Engineering a nanobody against a PIN-family toxin from Bacteroidales

A surface that mixes nonpolar side chains, charged groups and exposed backbone poses a problem of chemical bookkeeping. A binder gains by covering the nonpolar parts, but must compensate every polar group it removes from water. Such a site, built from helices, strands and loops, lies on our target, the PIN-family toxin component of a Bacteroidales toxin-antitoxin system. All structures and binding outcomes described here are computed, not measured.

Target sequence: MRVYLDTNILAFLVGQDKGESISRDVMELLQDYEVVLLSSAVCFQELVHLVQIGKLRRPDCRDVGKAAAEALQVLEDYGIKMMPVSEKHIRRLVELPLYEDHRDPNDRLIIAQAICDRIPLVSSDQKFVRYGRYGLELIFNRR

Starting nanobody: DVQLVESGGGLVQPGGSLRLSCAASESIFRLFQMAWYRQGPGEQRELVAVISADGTTDYADSVKGRFTISRDNAKNMVYLLMSNLRPEDTAVYYCNRVRYSPWGQGTQVTVSS

Co-folded model of the target and the binder:
């Protein structure tokens, strides 16, 4: 089984000071050697941004310029493959509705990519549930 | 080997109520959002309700306010409470996780006077 991990799951794996938690069910999924762990390049970009602006702290890192590279190394050590965004993902995004309370362009692109690639997305965001009507296979992380 | 078993359908008068049940295998159910679909005569299967593992729901506009999806994670069960039923709700109802290929046999709901 292949799964996409959203940015908050990546942040849990690399950070020490965060509000995100991983349920037992999702943790078992992350530790299953038969599961291929993937994440969108958009999620990786968001992660790097969070580290660089100081919203996601790396323990024992004295050089802010190196903290993002260390975060990427941690994700690589977990075996998480970065998946590129392509034209087909952008075209799928056109077909998604724009909800008044969910306008985040990165979230919508991550969702479109998961739908297009037919790969389940792991997320804690309850706003993603309604995209099931558009083919999103959501694995919900219960906090 | 049976992974999805729908039940609770029947013949009901307009304005009536029914409660559908779905037993699912743990491998289909445990991590995934589950949905109810329906397929009317000559129509494509459509998603009418979806529920995440934490109980967050969404509904098709045609059933919003009349249908309630729920799940029992301990029993791997999904339910659809249908109220104020209309003739256009007549269909075979299926449960599944979103975008899963194997389907159950479904359960027939017929709304007629």
């Amino acid at each position: 089984m292949r799964v996409y991990l959203d940015t908050n799951i990546l942040a849990f794996l690399v950070g020490q000071d965060k509000g995100e938690s991983i349920s037992r069910d999702v943790m078992e999924l992350l530790q299953d050697y038969e599961v291929v762990l993937l994440s969108s390049a958009v999620c990786f970009q968001e992660l790097v941004h969070l580290v660089q602006i100081g919203k996601l702290r790396r323990p024992d890192c004295r050089d802010v310029g190196k903290a993002a590279a260390e975060a990427l190394q941690v994700l690589e050590d977990y075996g998480i493959k970065m998946m590129p965004v392509s034209e087909k993902h952008i075209r799928r995004l056109v077909e998604l509705p724009l909800y008044e309370d969910h306008r985040d362009p990165n979230d919508r692109l991550i969702i479109a990519q998961a739908i297009c690639d037919r790969i389940p997305l792991v997320s804690s965001d309850q706003k993603f549930v309604r995209y099931g009507r558009y083919g999103l296979e959501l694995i919900f992380n219960r906090r | 080997d049976v992974q999805l078993v729908e039940s609770g359908g029947g013949l009901v008068q307009p304005g009536g109520s029914l409660r559908l049940s779905c037993a699912a295998s743990e491998s289909i159910f445990r991590l995934f959002q589950m949905a109810w679909y329906r397929q009317g005569p000559g129509e494509q299967r459509e998603l009418v309700a979806v529920i995440s593992a934490d109980g967050t729901t969404d509904y098709a506009d045609s059933v919003k306010g009349r249908f309630t999806i729920s799940r029992d994670n301990a029993k791997n069960m999904v339910y659809l409470l249908m109220s104020n039923l209309r003739p256009e709700d007549t269909a075979v109802y299926y449960c599944n996780r979103v975008r899963y290929s194997p389907w159950g046999q479904g359960t027939q709901v017929t709304v007629s006077s």

Numbering is sequential along each chain and follows no antibody scheme. Mutated residues always belong to the nanobody, and the partners they contact belong to the target. Each mutant is made from, and compared with, the incumbent, the best design so far.

Mutant 1. Arg30Lys/Ser52Asp/Thr56Val alters two binding loops. In CDR1, Arg30 forms salt bridges with Asp25 and Glu28. In CDR2, Ser52 lies against Val129 and Phe140, while Thr56 touches Val129 and hydrogen-bonds to Gln126. In the prediction, this mutant looks like a far worse binder than the starting design. No reliable binding mode emerges. A carboxylate beside nonpolar side chains is a plausible cause, though the other mutations may contribute.

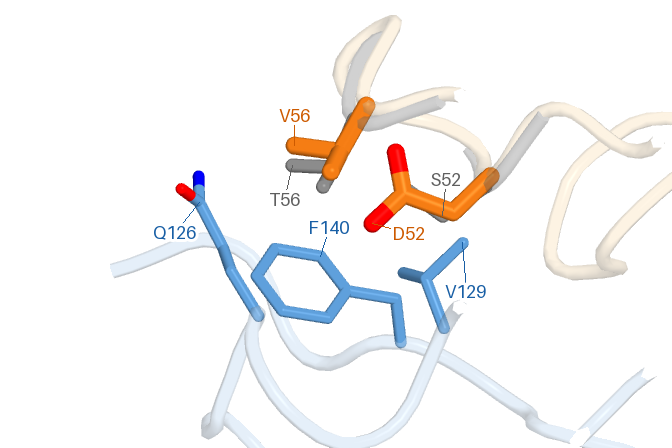
Thr56Val and Ser52Asp near Gln126, Val129 and Phe140, with old side chains gray, new ones orange and target residues blue. In every panel, a dashed line is a polar contact in that particular model; the text counts only contacts that most of the models share.

Mutant 2. Val98Ile/Tyr100Arg changes CDR3, where Val98 rests on Gly132 and Gly135 and Tyr100 has no stable partner. Predicted affinity improves, and this mutant becomes the incumbent. Ile98 covers Gly135 and Glu137 and makes a backbone hydrogen bond to Arg118. Arg100 pairs with Glu137 and hydrogen-bonds to the backbone of Arg118, despite their like charges. Either mutation could be responsible, since both appear to anchor the loop.

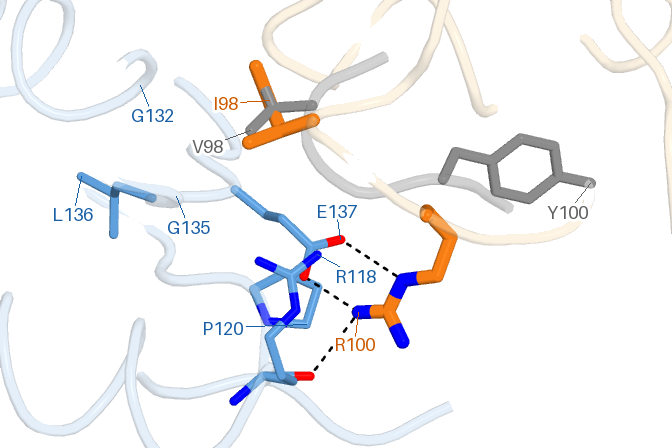
Val98Ile and Tyr100Arg with target residues including Arg118, Gly135 and Glu137.

Mutant 3. Gln33Asp/Arg100Gly removes the new arginine's bonds to Glu137 and Arg118 and alters CDR1. There, Gln33 touches Val129, hydrogen-bonds to the backbone of Leu136 and pairs backbone to backbone with Leu138. By computation, this mutant may well bind far less tightly than the incumbent. The model cannot place it with confidence. Aspartate probably suits the neighboring backbone carbonyls poorly, but the glycine's effect cannot be separated out.

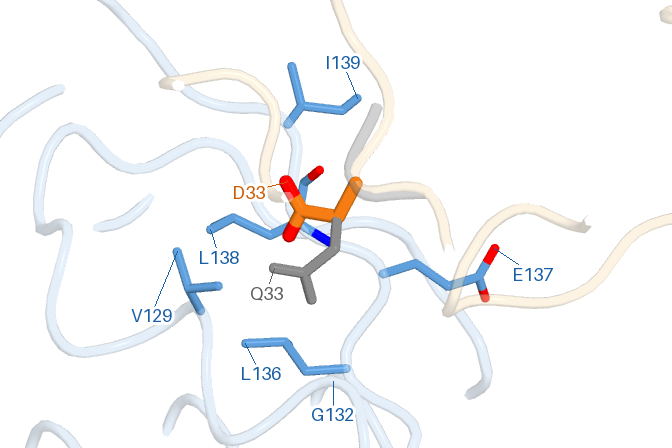
Gln33Asp, laid onto the earlier design's pose, near Val129, Leu136 and Leu138.

Mutant 4. Leu31His/Asp58Ser replaces a leucine that contacts Asp25 and Leu29, and an aspartate that touches Arg130 and forms a salt bridge with Arg133. Computed affinity falls steeply. The mutant has no dependable docking position, so we can only infer that a more polar ring beside Leu29, the missing negative charge, or both are costly.

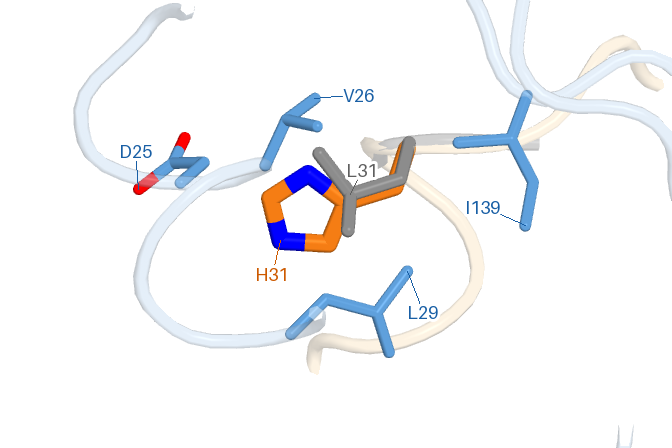
Leu31His, laid onto the earlier design's pose, near Asp25, Leu29 and Ile139.

Mutant 5. Phe32Tyr adds a hydroxyl to a CDR1 ring that sits against Met1, Pro120 and Ile139. In terms of predicted binding, this is a large step backward. Tyr32 keeps Met1 and Ile139 but loses Pro120, and the salt bridge from the nanobody's Arg97 to Glu137 disappears. This single mutation suggests that the nonpolar patch has neither room nor a partner for a hydroxyl.

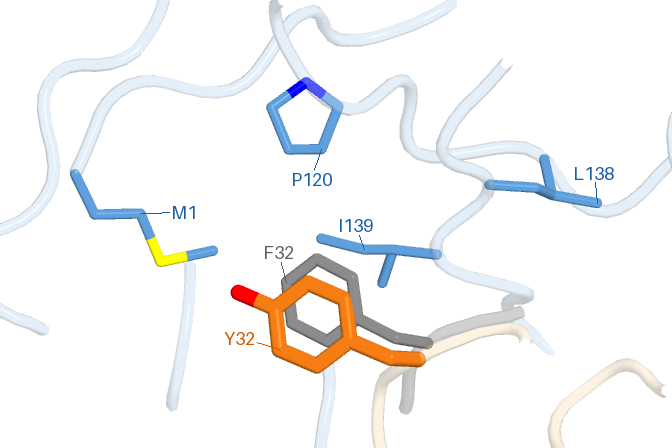
Phe32Tyr beside Met1, Pro120, Leu138 and Ile139.

Mutant 6. Thr57Ala trims a CDR2 residue with no persistent target contact. The sequence containing it is predicted to bind about as tightly as the incumbent, which stays. Ala57 likewise makes no lasting contact, although the nanobody's Arg100 gains some packing against Glu137. The threonine side chain apparently contributes little.

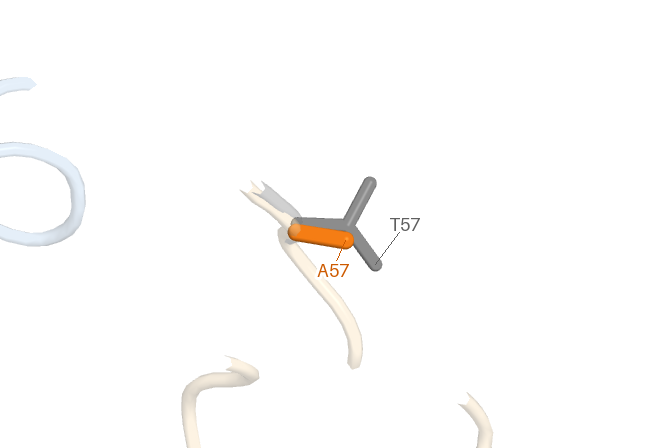
Thr57Ala, with no target residue close enough to be drawn.

Mutant 7. Gln33Ser/Ala53Ser/Thr57Ala combines that trimming with two serines. Gln33 engages Val129, Leu136 and Leu138, whereas Ala53 only grazes Phe140. The mutant looks like a better binder in the model and takes over as incumbent. Ser33 retains the backbone pairing with Leu138 and adds a side-chain hydrogen bond to the same backbone, while positions 53 and 57 remain peripheral. A short hydroxyl-bearing side chain may fit this strand well, although its contribution is not isolated.

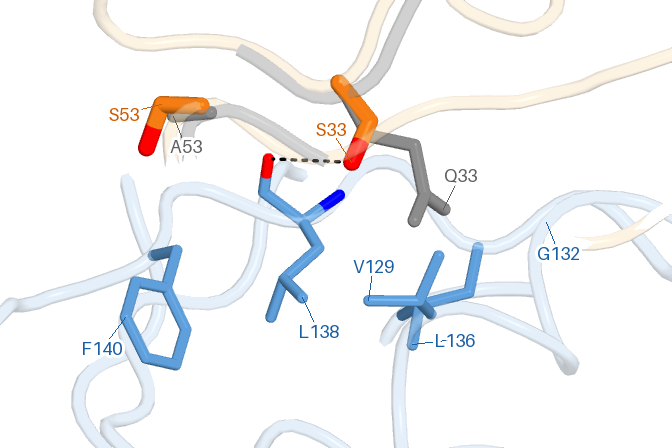
Gln33Ser and Ala53Ser with target residues including Leu136, Leu138 and Phe140.

Mutant 8. Arg99Gly/Arg100Pro removes two charges from CDR3. Arg99 touches Arg118 and Gly135 and hydrogen-bonds to the backbone of Ile115, but lies near the positive charges of the target's Arg92 and Arg118. Arg100 bonds to Glu137 and the Arg118 backbone. Modelled affinity is essentially unchanged, and the incumbent stands. Both replacements merely brush Glu137. Relief of repulsion may offset the lost bonds, and Arg100 is evidently dispensable in this combination.

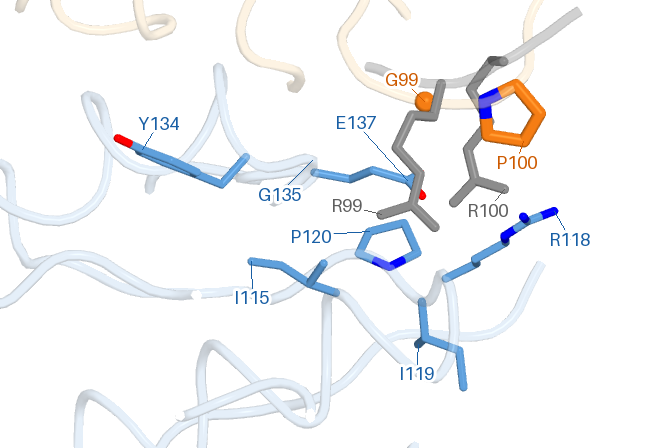
Arg99Gly and Arg100Pro with target residues including Ile115, Arg118 and Glu137.

Mutant 9. Ser52Ala deletes the hydroxyl from a residue lying against Val129. According to the model, this mutant may well bind more tightly, and it becomes the incumbent. Ala52 holds the same contact, while the nanobody's Thr56 hydrogen-bonds to Gln126 and its Leu31 meets Leu29. A methyl group probably suits valine better because it can be buried without stranding a polar group.

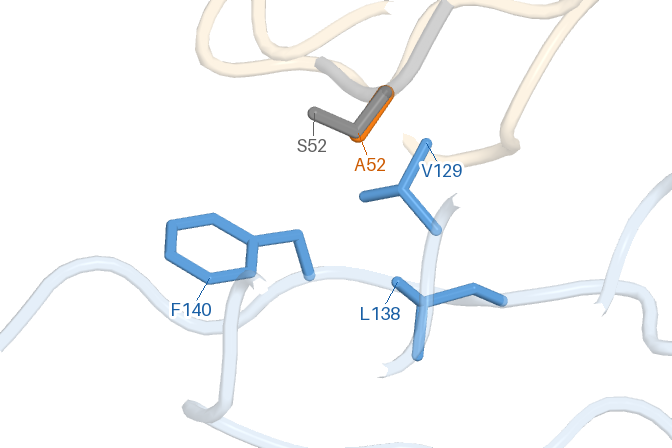
Ser52Ala beside Val129, Leu138 and Phe140.

Mutant 10. Asp54Asn/Tyr59Phe makes two conservative changes in CDR2. Asp54 hydrogen-bonds to Gln126 and leans on Phe140, and Tyr59 has only marginal contact with Arg133. Predicted affinity rises, and both mutations are carried forward. Asn54 keeps both interactions, Phe59 makes a backbone hydrogen bond to Arg133, and the nanobody's Val50 now meets Val129. A neutral amide may be easier to bury beside Phe140 than a carboxylate, but the credit cannot be divided.

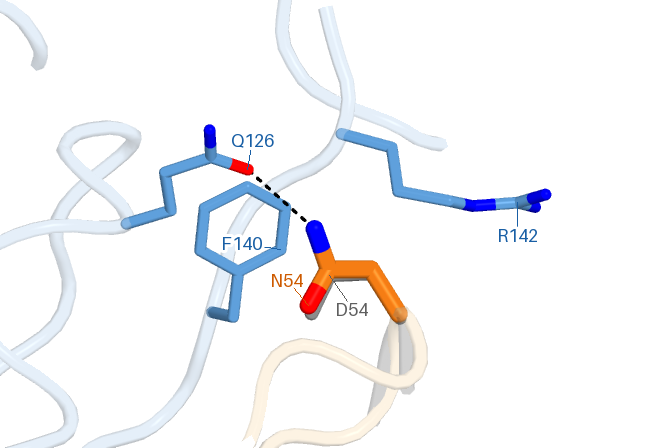
Asp54Asn near Gln126, Phe140 and Arg142.

Mutant 11. Phe32Tyr/Ser33Ile changes the ring that covers Met1, Pro120 and Ile139, along with the serine whose backbone pairs with Leu138. For predicted binding, this is a step backward. The nanobody docks differently, with Tyr32 hydrogen-bonded to Asp77 and Ile33 against Phe12 and Leu13. The relocation suggests that the original site accommodates this pair poorly, and the new contacts apparently do not compensate.

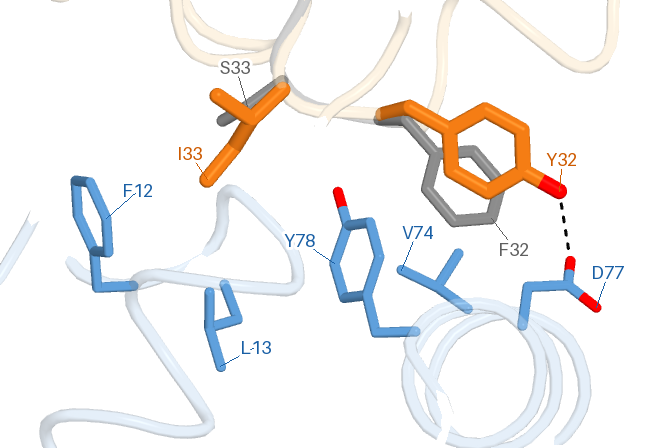
Phe32Tyr and Ser33Ile near Phe12, Leu13, Asp77 and Tyr78, with the old binder laid onto the new pose.

Mutant 12. Leu31Phe/Thr56Trp enlarges two residues. Leu31 contacts Asp25 and Leu29, and Thr56 touches Val129 and hydrogen-bonds to Gln126. The resulting sequence is expected to bind more loosely than the incumbent. Phe31 additionally reaches Ile139, and Trp56 spreads onto Lys127 and Arg130 but gives up the hydrogen bond. That loss may matter, though the contacts do not fully explain the result. A broader footprint need not be a better one.

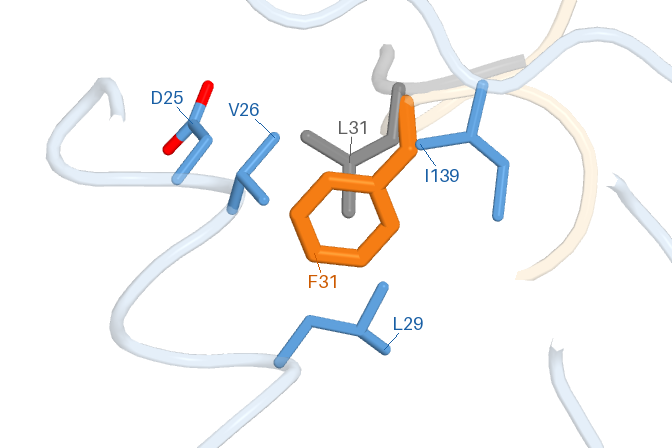
Leu31Phe beside Asp25, Val26, Leu29 and Ile139.

Mutant 13. Ser53Leu/Thr56Glu/Phe59Ile reworks CDR2. Ser53 skims Phe140, Thr56 engages Gln126 and Val129, and the Phe59 backbone bonds to Arg133. The computed complex points to a much worse binder. Leu53 reaches Arg142 and Ile59 preserves the backbone bond, but Glu56 lies against Gln126 and Val129 without a hydrogen bond. An uncompensated charge beside valine is one likely cost, and the nanobody's Val50 also loses touch with Val129.

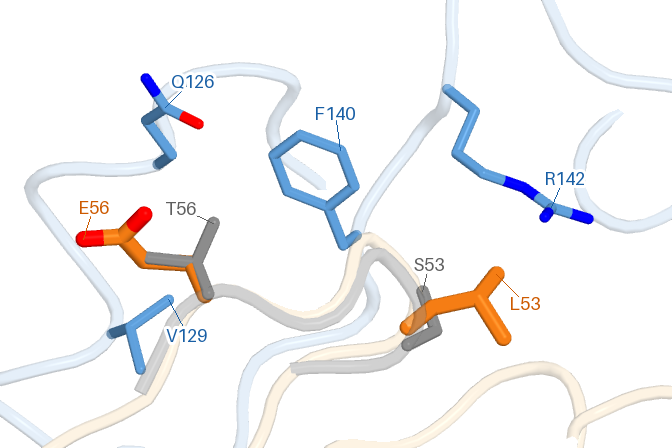
Thr56Glu and Ser53Leu near Gln126, Val129, Phe140 and Arg142.

Mutant 14. Asn54Gln/Arg100Pro lengthens the amide that contacts Gln126 and Phe140, and removes the arginine bonded to Glu137 and Arg118. Predicted affinity is sharply reduced. Gln54 retains Phe140 but misses Gln126, and Pro100 has no stable partner. Because Pro100 was tolerated alongside Gly99, suspicion falls on the longer amide, though proline may behave differently with Arg99 still present.

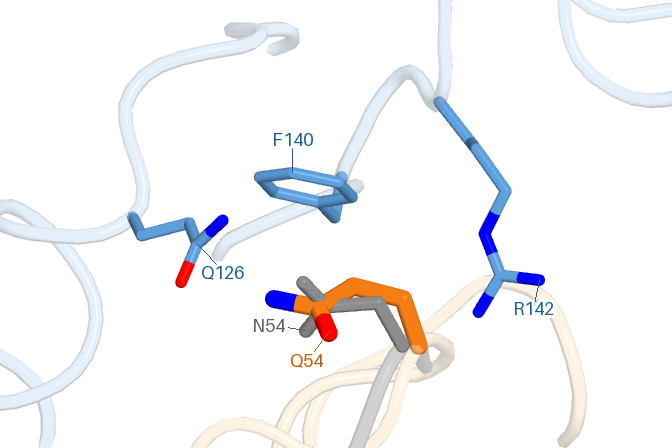
Asn54Gln near Gln126, Phe140 and Arg142.

Mutant 15. Ala52Trp/Thr56Asn replaces two residues that touch Val129, the second also bonded to Gln126. This mutant may well bind far less tightly, the calculation suggests. No convincing complex is obtained. An indole probably cannot fit where a methyl group serves well, although Asn56 may share responsibility.

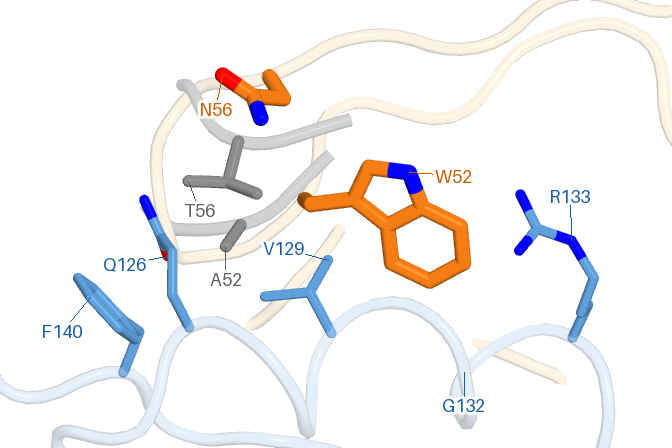
Ala52Trp and Thr56Asn with target residues including Gln126, Val129 and Phe140.

Mutant 16. Asn54Lys/Arg99Ser/Arg100His redistributes positive charge. Asn54 contacts Gln126 and Phe140, Arg99 now only grazes Arg118, and Arg100 bonds to Glu137 and the Arg118 backbone. Modelled affinity falls a long way. Lys54 loses the bond to Gln126 and approaches the like charge of Arg142, while Ser99 and His100 hardly engage the target. Repulsion at position 54 probably compounds the lost bonds.

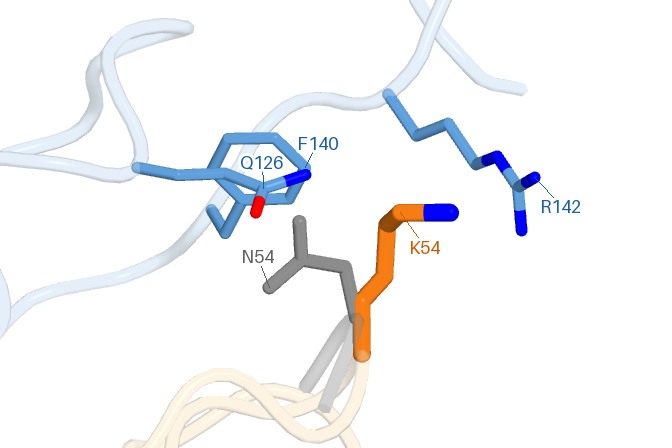
Asn54Lys near Gln126, Phe140 and Arg142.

Mutant 17. Asn54Asp/Ile98Thr restores the aspartate facing Gln126 and Phe140, and replaces the isoleucine that covers Gly135 and Glu137 and bonds through its backbone to Arg118. In predicted binding, this is a major setback. Asp54 keeps both contacts. Thr98 loses isoleucine's interactions, instead touching Gly132 and hydrogen-bonding to the backbone of Leu136. Reduced nonpolar cover is a likely cost, perhaps alongside the restored charge.

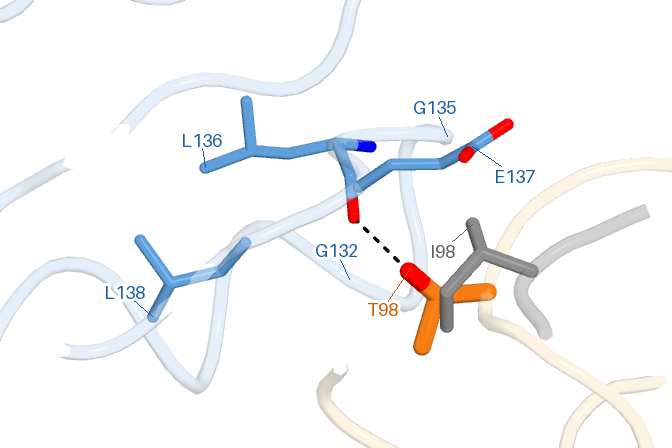
Ile98Thr with target residues including Gly132, Gly135, Leu136 and Glu137.

Mutant 18. Leu31Pro/Val50Ala shrinks two nonpolar residues, Leu31 against Asp25 and Leu29 and Val50 against Val129. This sequence is predicted to bind more loosely than the incumbent. Pro31 trades Leu29 for Ile139, Ala50 scarcely reaches Val129, and the nanobody's Phe32 loses Pro120. Poorer packing in both loops is the likely reason, and proline may also distort CDR1.

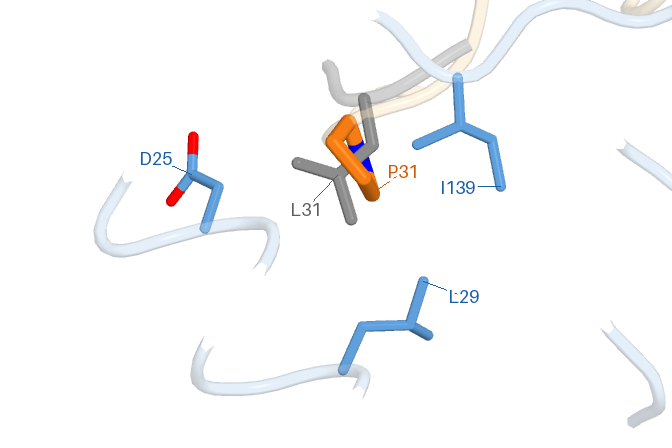
Leu31Pro beside Asp25, Leu29 and Ile139.

The best design overall is mutant 10, which carries Gln33Ser/Ser52Ala/Ala53Ser/Asp54Asn/Thr57Ala/Tyr59Phe/Val98Ile/Tyr100Arg. Its interface is modelled with confidence, and it is predicted to bind far better than the starting nanobody.

Final sequence: DVQLVESGGGLVQPGGSLRLSCAASESIFRLFSMAWYRQGPGEQRELVAVIASNGTADFADSVKGRFTISRDNAKNMVYLLMSNLRPEDTAVYYCNRIRRSPWGQGTQVTVSS

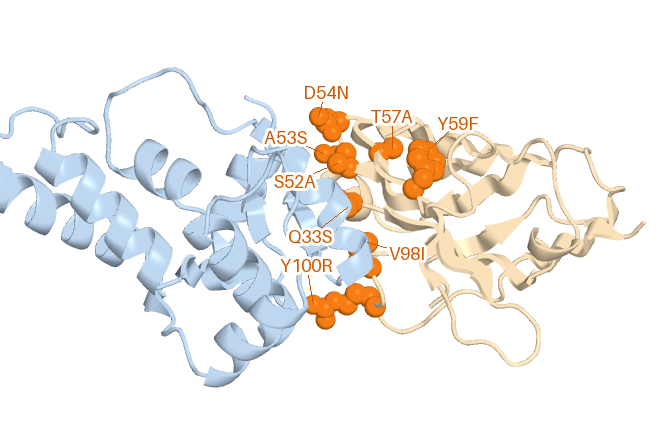
The whole final complex, with the target pale blue, the binder pale orange and side chains that differ from the start as orange spheres.

For this target, the predictions favor closely fitted nonpolar side chains bordered by a few polar bonds. In CDR1, that means Leu31 against the target's Leu29, Phe32 against Met1, Pro120 and Ile139, and a small serine at 33, whose backbone pairs with Leu138. In CDR2, Val50 and Ala52 cover the target's Val129, while the short, neutral Asn54 and Thr56 hydrogen-bond to Gln126. The target's Arg133 is met by framework Leu47, the charge of Asp58 and the backbone of Phe59. In CDR3, Ile98 covers Gly135 and Glu137, and Arg97 and Arg100 pair with Glu137, although Arg100 can be spared when Arg99 goes too. Position 57 accepts threonine or alanine.

The clearest thing to avoid is a hydroxyl on the ring at 32 or on the small side chain at 52, each disfavored by a single mutation. With less certainty, because the mutations came in groups, the predictions also disfavor charge or bulk at 33, 52 and 56, long side chains at 54, a polar residue at 98, and replacing Leu31 or Asp58.